Fitting a nanobody to a greasy patch on polyhydroxyalkanoic acid synthase

An exposed hydrophobic surface poses an awkward chemical problem: burying it is favorable, but oily side chains offer little direction about how a partner should sit. This site on polyhydroxyalkanoic acid synthase was largely such a surface, with leucines, phenylalanines and a methionine on and beside helices, and a few charged and polar groups nearby.

The target sequence: MPSIDIRHKHAKPVKEAKIAVTEVAEEISRKFDLTWGWKGNTLHFERSGVNGKIALEKDQVHVTAELGFLLSMLKPAVEKEIEKRLVQHFGTV

The starting nanobody: EVQLVESGGGLVQAGESLRLSCAASGSISGLYIRGWYRQPPGKQREGVAAISISGSTHYAESVKGRFAISKANAKNTVYLQMNSLRPEDTAVYYCKVETIAGGYWGQGTQVTVSS

Modelled complex:
């Protein structure tokens, strides 16, 4: 089963990193019809055909997700969208 | 906005064939995948077959070699040819268009295969 597994380095303090992840989630939720919520330092998100999480670590953001039957055929495009938002909100460190 | 209309379902005997059609109204822009799901009685909806804009296909293992997905771009229509049908293929079949931003479902068409 294809899966998303992206690690993106960051240098933000935890409070600022949580704000950035929340902004990514709000932006993506509006555009991609996701529901989401924090549980500790991990943001969980889902919709029909997507189940995943954004784990906030000291020096990186770890995005993992399972893609459903049809959406898995668009995996490269999904990865590109995720990486774009991570760069927009965390930069390239 | 896109509306999907399935047709071609019905009651058939095991070993027979059916062809389902899914016509889309409206425009689908950007990257998308078209395909079919099915929901057997008392079970969760499951993927059956998928086709990309470029024509690449993907099938559930349970239907490989028996089912074939195709498209007619001029008619904005996707087809599912179902051969060598078995009683376990009995389900409501749903057409779906999936994009990164969400998906569109058809209303479903019943396929019943009797032994």
């Amino acid at each position: 089963m294809p899966s998303i597994d992206i690690r993106h380095k960051h240098a933000k303090p935890v409070k600022e990193a949580k704000i950035a992840v929340t902004e990514v989630a709000e932006e993506i939720s509006r555009k991609f019809d996701l529901t989401w919520g924090w549980k500790g330092n991990t943001l969980h998100f889902e919709r029909s055909g997507v189940n995943g999480k954004i784990a906030l670590e000291k020096d990186q953001v770890h995005v993992t997700a399972e893609l459903g039957f049809l959406l898995s055929m668009l995996k490269p495009a999904v990865e590109k969208e995720i990486e774009k938002r991570l760069v927009q909100h965390f930069g390239t460190v | 906005e896109v509306q999907l209309v399935e047709s071609g379902g019905g009651l058939v005997q095991a070993g027979e064939s059916l062809r389902l059609s899914c016509a889309a109204s409206g425009s689908i822009s950007g990257l998308y995948i078209r395909g079919w799901y099915r929901q057997p009685p008392g079970k969760q909806r499951e993927g059956v077959a998928a086709i990309s804009i470029s024509g690449s296909t993907h099938y559930a293992e349970s239907v490989k070699g028996r089912f074939a997905i195709s498209k007619a771009n001029a008619k904005n229509t996707v087809y599912l040819q179902m051969n060598s049908l078995r009683p376990e293929d009995t389900a409501v079949y749903y057409c779906k268009v999936e994009t990164i931003a969400g998906g569109y479902w058809g209303q479903g068409t019943q396929v019943t295969v009797s032994s």

Residues are numbered sequentially along each chain, without an antibody numbering scheme. All structures and effects on binding were computed, and none was tested by experiment.

In the starting model, the binder's Ile33, Tyr37, Ala50, His58 and Lys96 covered the target's Phe69, Leu70, Met73 and Leu74. The binder's third variable loop, CDR3, also reached the target's Arg47 and Phe32. A script made each mutant from the current lead, meaning the best design so far, beginning with this one.

1. Once Thr99 to Ile was introduced in CDR3, the predicted interaction weakened sharply. Thr99 had hydrogen-bonded to the target's Arg47 through its backbone, whereas the mutant could not be placed reliably on the target. Isoleucine has the same backbone groups, so that contact alone did not explain the loss. Threonine stayed.

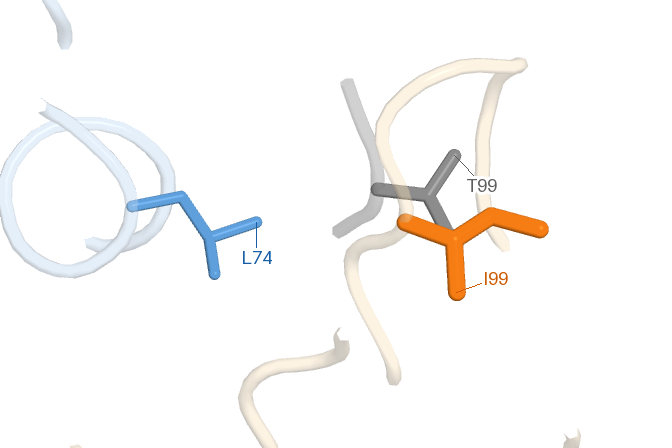
Thr99 to Ile near the target's Leu74, with the old side chain in gray, the new one in orange and the target in blue. Here and below, any dashes link polar atoms that lie close in one sampled model; the description keeps to bonds found in a majority of the models.

2. Against the target, Lys96 to Trp made for a far worse binder in the prediction. This CDR3 lysine had rested against the target's Leu70, and with tryptophan no convincing binding arrangement emerged. A broad, rigid ring probably could not fit where a slender, flexible chain had lain, and the substitution was dropped.

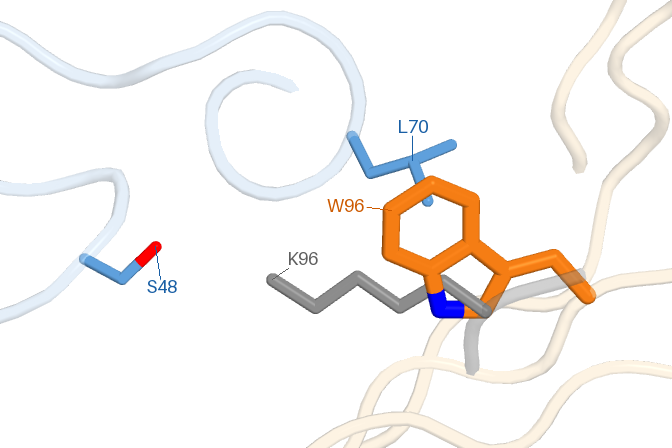
Lys96 to Trp, with the target's Ser48 and Leu70.

3. Should Ile33 to Thr be adopted, the model suggested, the target would be held about equally tightly. In CDR1, isoleucine had touched the target's Leu70, Met73 and Leu74, and the smaller, more polar threonine let go of Leu74 alone. That contact appeared dispensable here, but without a gain the current lead kept Ile33.

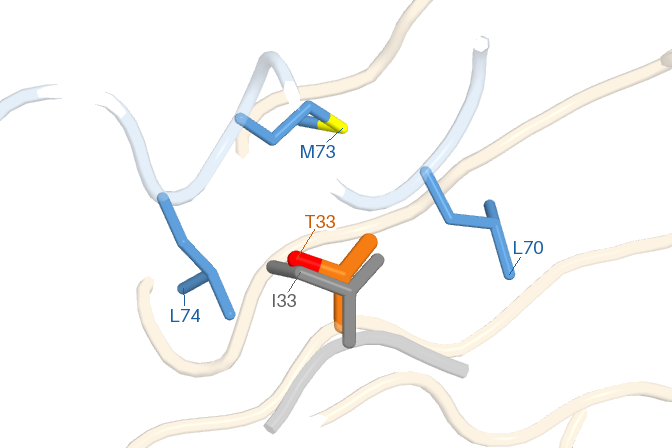
Ile33 to Thr, with the target's Leu70, Met73 and Leu74.

4. Swapping Ala50 to Pro left a much weaker predicted binder. Alanine, in CDR2, had sat against the target's Phe69, while the mutant's position was uncertain. Proline restricts the backbone and removes an amide hydrogen, which may have distorted this part of the binding face. Alanine was retained.

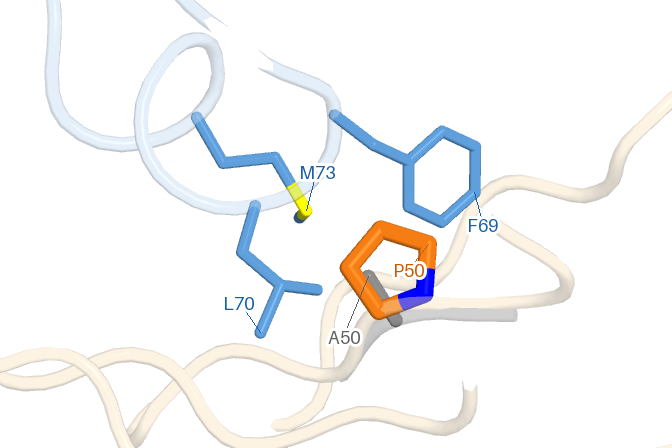
Ala50 to Pro, laid onto the earlier design's pose, with the target's Phe69, Leu70 and Met73.

5. It seemed that combining Ile33 to Tyr, His58 to Val, Lys96 to Leu and Glu98 to Met left predicted affinity far lower. Between them, the original residues had contacted the target's Phe69, Leu70, Leu71, Met73 and Leu74, and Glu98 had formed a salt bridge with the target's Arg47. No dependable complex was found for the mutant. Removing that charge or crowding position 33 could have been responsible, but the effects were inseparable. None was carried forward.

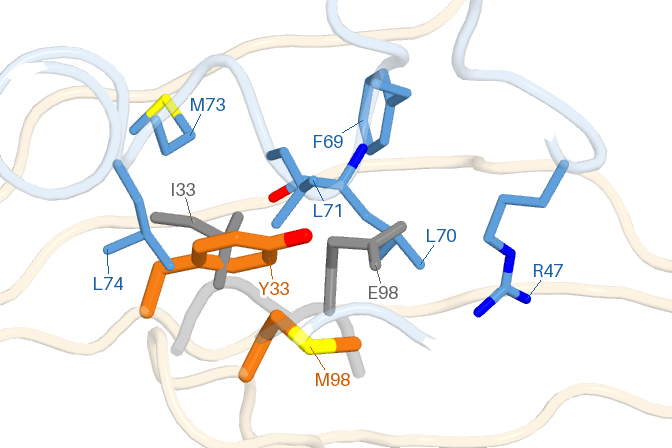
Ile33 to Tyr and Glu98 to Met, with the target's Arg47, Phe69, Leu70, Leu71, Met73 and Leu74.

6. The computed effect of Ala50 to Phe on binding, judged against the current lead, was a large reduction. Alanine's contact with the target's Phe69 gave way to a model with no trustworthy placement. Aromatic rings can pack well together, but there was probably no room for one here. Together with the proline result, this suggested a need for a small residue with an ordinary backbone, and Ala50 remained.

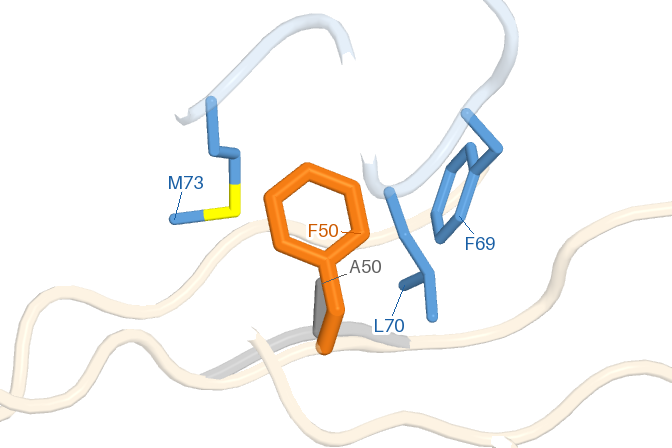
Ala50 to Phe, laid onto the earlier design's pose, with the target's Phe69, Leu70 and Met73.

7. Once Ile100 to Leu was introduced in CDR3, the modeled interaction strengthened. Leucine preserved the packing against the target's Phe32 and the backbone hydrogen bond to its Arg47, while trading the target's Ala77 and Val78 for Leu74. These isomers differ in where the side chain branches, so shape was a likelier cause than greasiness. This mutant became the current lead.

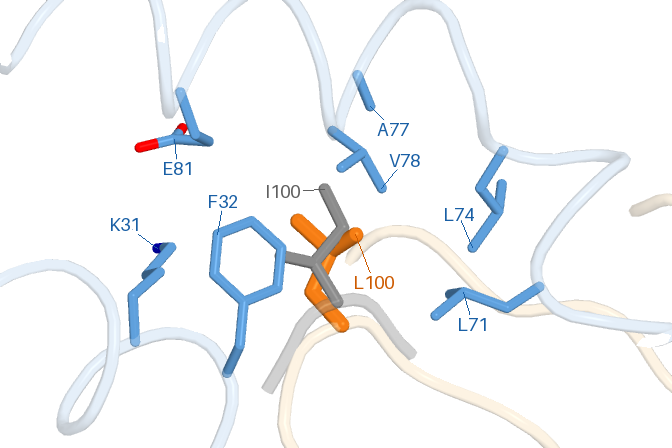
Ile100 to Leu, with target residues including Phe32, Leu74, Ala77 and Val78.

8. Together, Ile33 to Val, Ser52 to Thr, His58 to Lys and Ala101 to Ser made for a better predicted binder. Val33 maintained isoleucine's contacts. In CDR2, Thr52 settled against the target's Met73, which serine had only grazed, while Lys58 kept histidine's packing on the target's Phe69 and Met73 and added a hydrogen bond to its Ser72. Binder position 101 stayed peripheral, and the binder's Thr99 lost its backbone bond to the target's Arg47. Threonine's extra methyl group and lysine's long, amine-tipped chain plausibly helped, though no substitution could be credited alone. All four entered the current lead.

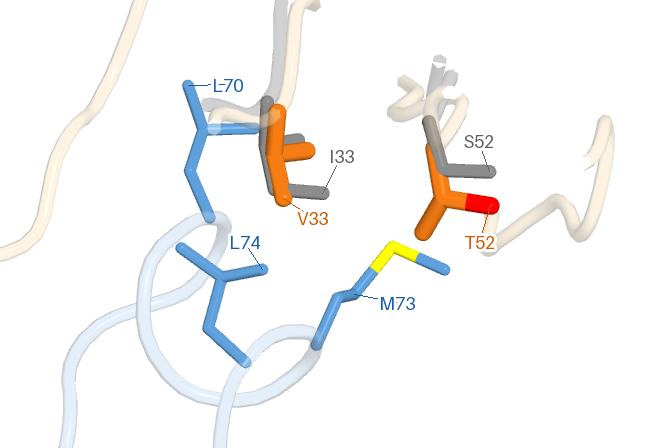
Ile33 to Val and Ser52 to Thr, with the target's Leu70, Met73 and Leu74.

9. With Ser56 to Asp, the target was expected to be held about as tightly as before. Either residue at this CDR2 position merely brushed the target's Met73, so the new negative charge probably remained in water. The current lead was unchanged.

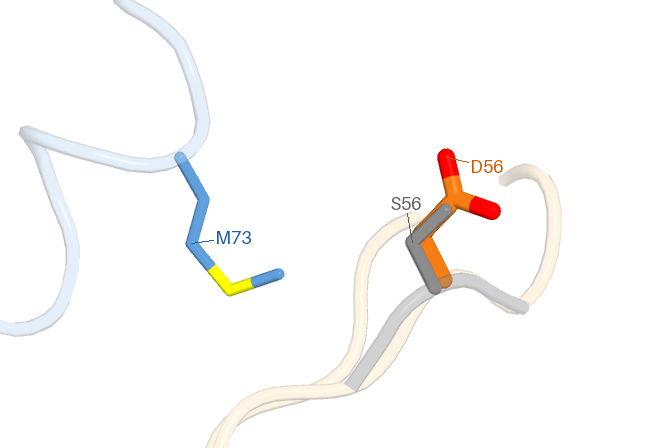
Ser56 to Asp, with the target's Met73.

10. Swapping Tyr32 to Leu in CDR1 left a roughly equally good binder in the model. Leucine leaned on the target's Leu74, which tyrosine had scarcely reached, and the binder's Lys96 and Glu98 gained hydrogen bonds to the target's Ser48. However, the binder's Leu31 and Val33 both lost contact with that Leu74, and Val33 also left the target's Met73. Gains and losses apparently canceled, and Tyr32 stayed.

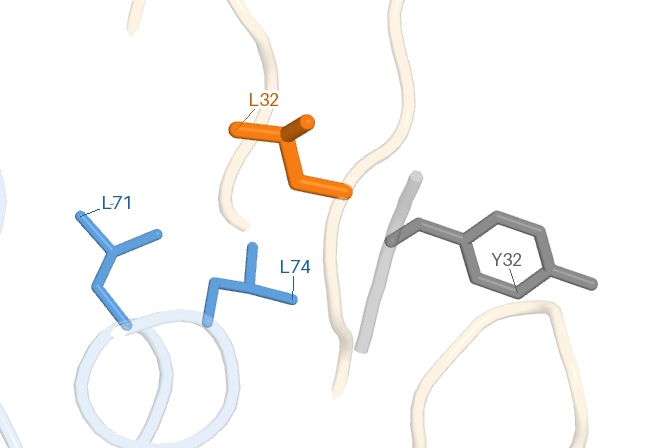
Tyr32 to Leu, with the target's Leu71 and Leu74.

11. It seemed that Arg34 to Met left computed affinity about where it was. This CDR1 position made only glancing contact with the target's Leu70 before and after, suggesting that its charge mattered little to the interface. Arginine was kept.

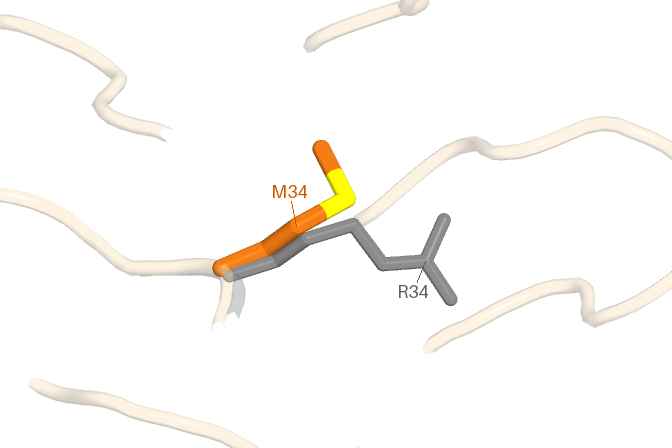
Arg34 to Met, with no target residue close enough to be drawn.

12. The predicted effect of Gly35 to Tyr, relative to the current lead, was a steep reduction in binding. Glycine, in CDR1, had lain just within reach of the target's Leu70, and the mutant had no well-defined docking position. A residue with little contact can still matter by leaving space, which a tyrosine ring may have overfilled. Glycine stayed.

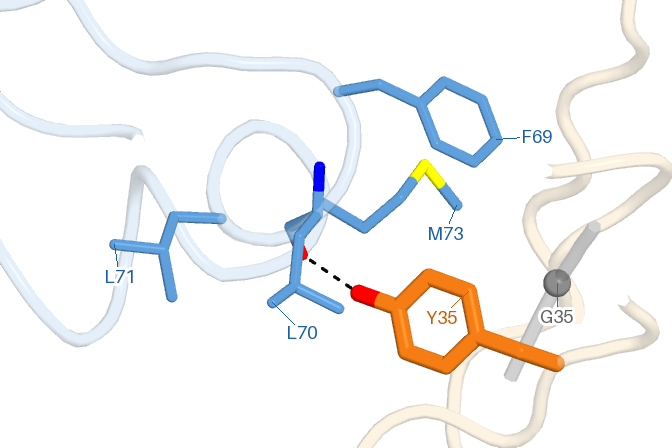
Gly35 to Tyr, with the target's Phe69, Leu70, Leu71 and Met73.

13. Once Tyr59 to Ser was introduced in CDR2, the modeled interaction persisted essentially unaltered. Both residues only skimmed the target's Phe69, so the ring seemed to contribute little to binding. The substitution was not taken forward.

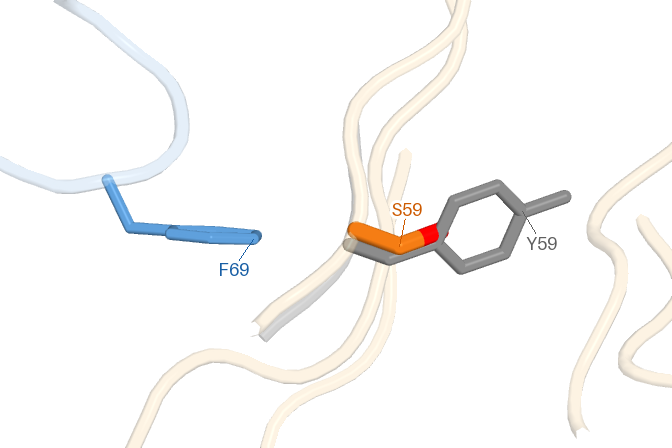
Tyr59 to Ser, with the target's Phe69.

14. Against the target, Thr57 to Glu made for a practically unchanged binder in the prediction. Contact with the target's Met73 remained marginal. As at neighboring position 56, this stretch of CDR2 appeared to tolerate an acid without profiting from it, and Thr57 was retained.

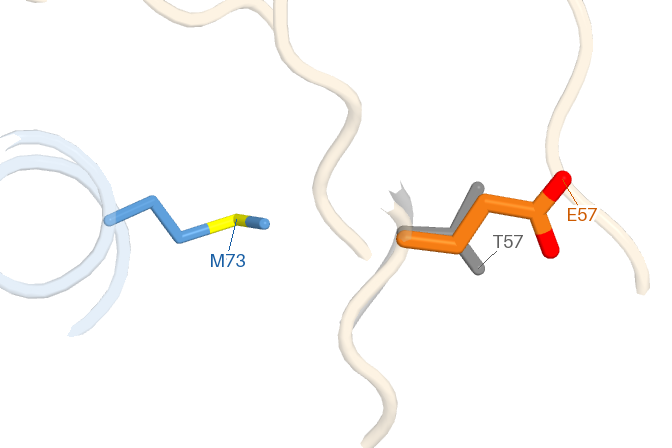
Thr57 to Glu, with the target's Met73.

15. Should the reversion of Leu100 to Ile be adopted, the model indicated, the target would be held more weakly. Isoleucine kept the contacts with the target's Phe32 and Arg47, left its Leu74 and reached its Lys31, Ala77 and Val78. The binder's Thr99 even recovered its backbone bond to the target's Arg47. These contacts did not readily explain the decline, but leucine had now been preferred in two sequence backgrounds, and it stayed.

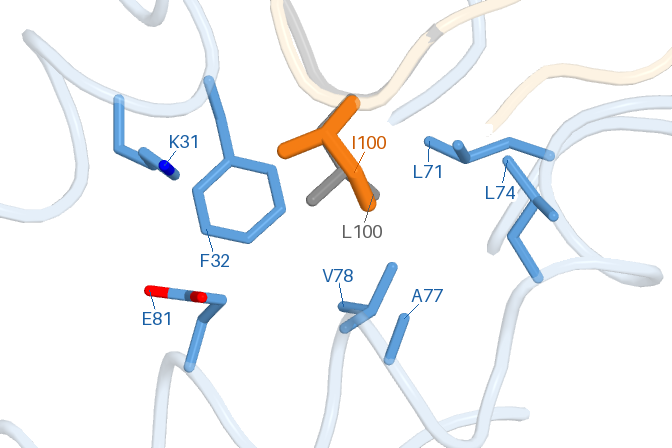
Leu100 to Ile, with target residues including Lys31, Phe32, Leu74, Ala77 and Val78.

16. Swapping Leu31 to Pro in CDR1 left a stronger predicted binder. Leucine had lain against the target's Leu74, whereas proline met its Ala77. The compact ring may have suited that small nonpolar side chain, or it may have steadied the loop. This mutant became the current lead.

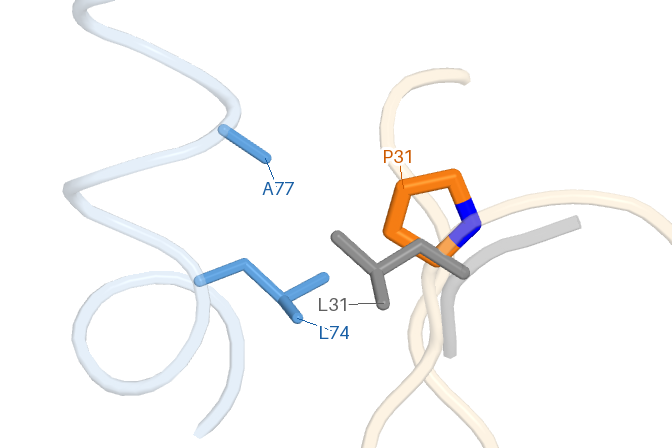
Leu31 to Pro, with the target's Leu74 and Ala77.

That design was the best overall, with a confidently modeled interface and far better predicted binding than the start. It carried Pro31, Val33, Thr52, Lys58, Leu100 and Ser101.

The final nanobody: EVQLVESGGGLVQAGESLRLSCAASGSISGPYVRGWYRQPPGKQREGVAAITISGSTKYAESVKGRFAISKANAKNTVYLQMNSLRPEDTAVYYCKVETLSGGYWGQGTQVTVSS

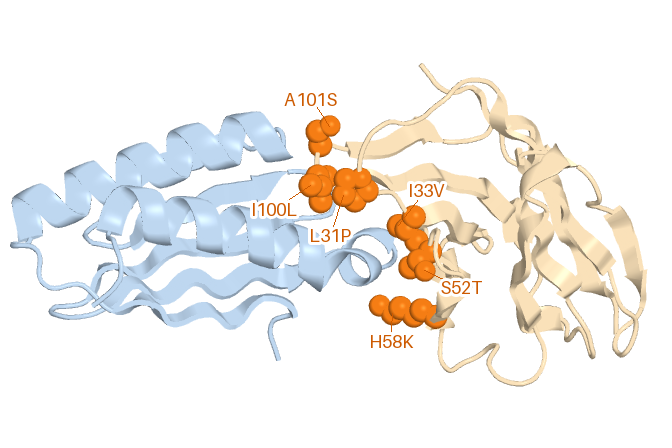
The whole final complex, with the target in pale blue, the binder in pale orange and the side chains that differ from the start as orange spheres.

Against this target, the predictions favored close-fitting nonpolar contacts supported by a few polar links. The clearest preferences were for leucine at binder position 100, against the target's Phe32, and proline at binder position 31, against its Ala77. The binder's Val33, framework Tyr37, Ala50, Thr52 and Lys96 covered the patch formed by the target's Phe69, Leu70, Met73 and Leu74. The target's Arg47 was held by the binder's acidic Glu98 and the backbone of Leu100, and its Ser72 by the binder's Lys58. Support for Val33, Thr52, Lys58 and Ser101 came only as a group.

The predictions also favored keeping the binder's Gly35 and Ala50 small and leaving its Lys96 and Thr99 alone. The things to avoid were aromatic bulk at binder positions 35, 50 and 96, proline at 50, isoleucine at 99, and a wholesale hydrophobic replacement that took away the salt bridge. Substitutions at the binder's fringe positions 34, 56, 57 and 59 made little difference. Even on this greasy surface, the models appeared to reward the shape of a side chain more than added grease.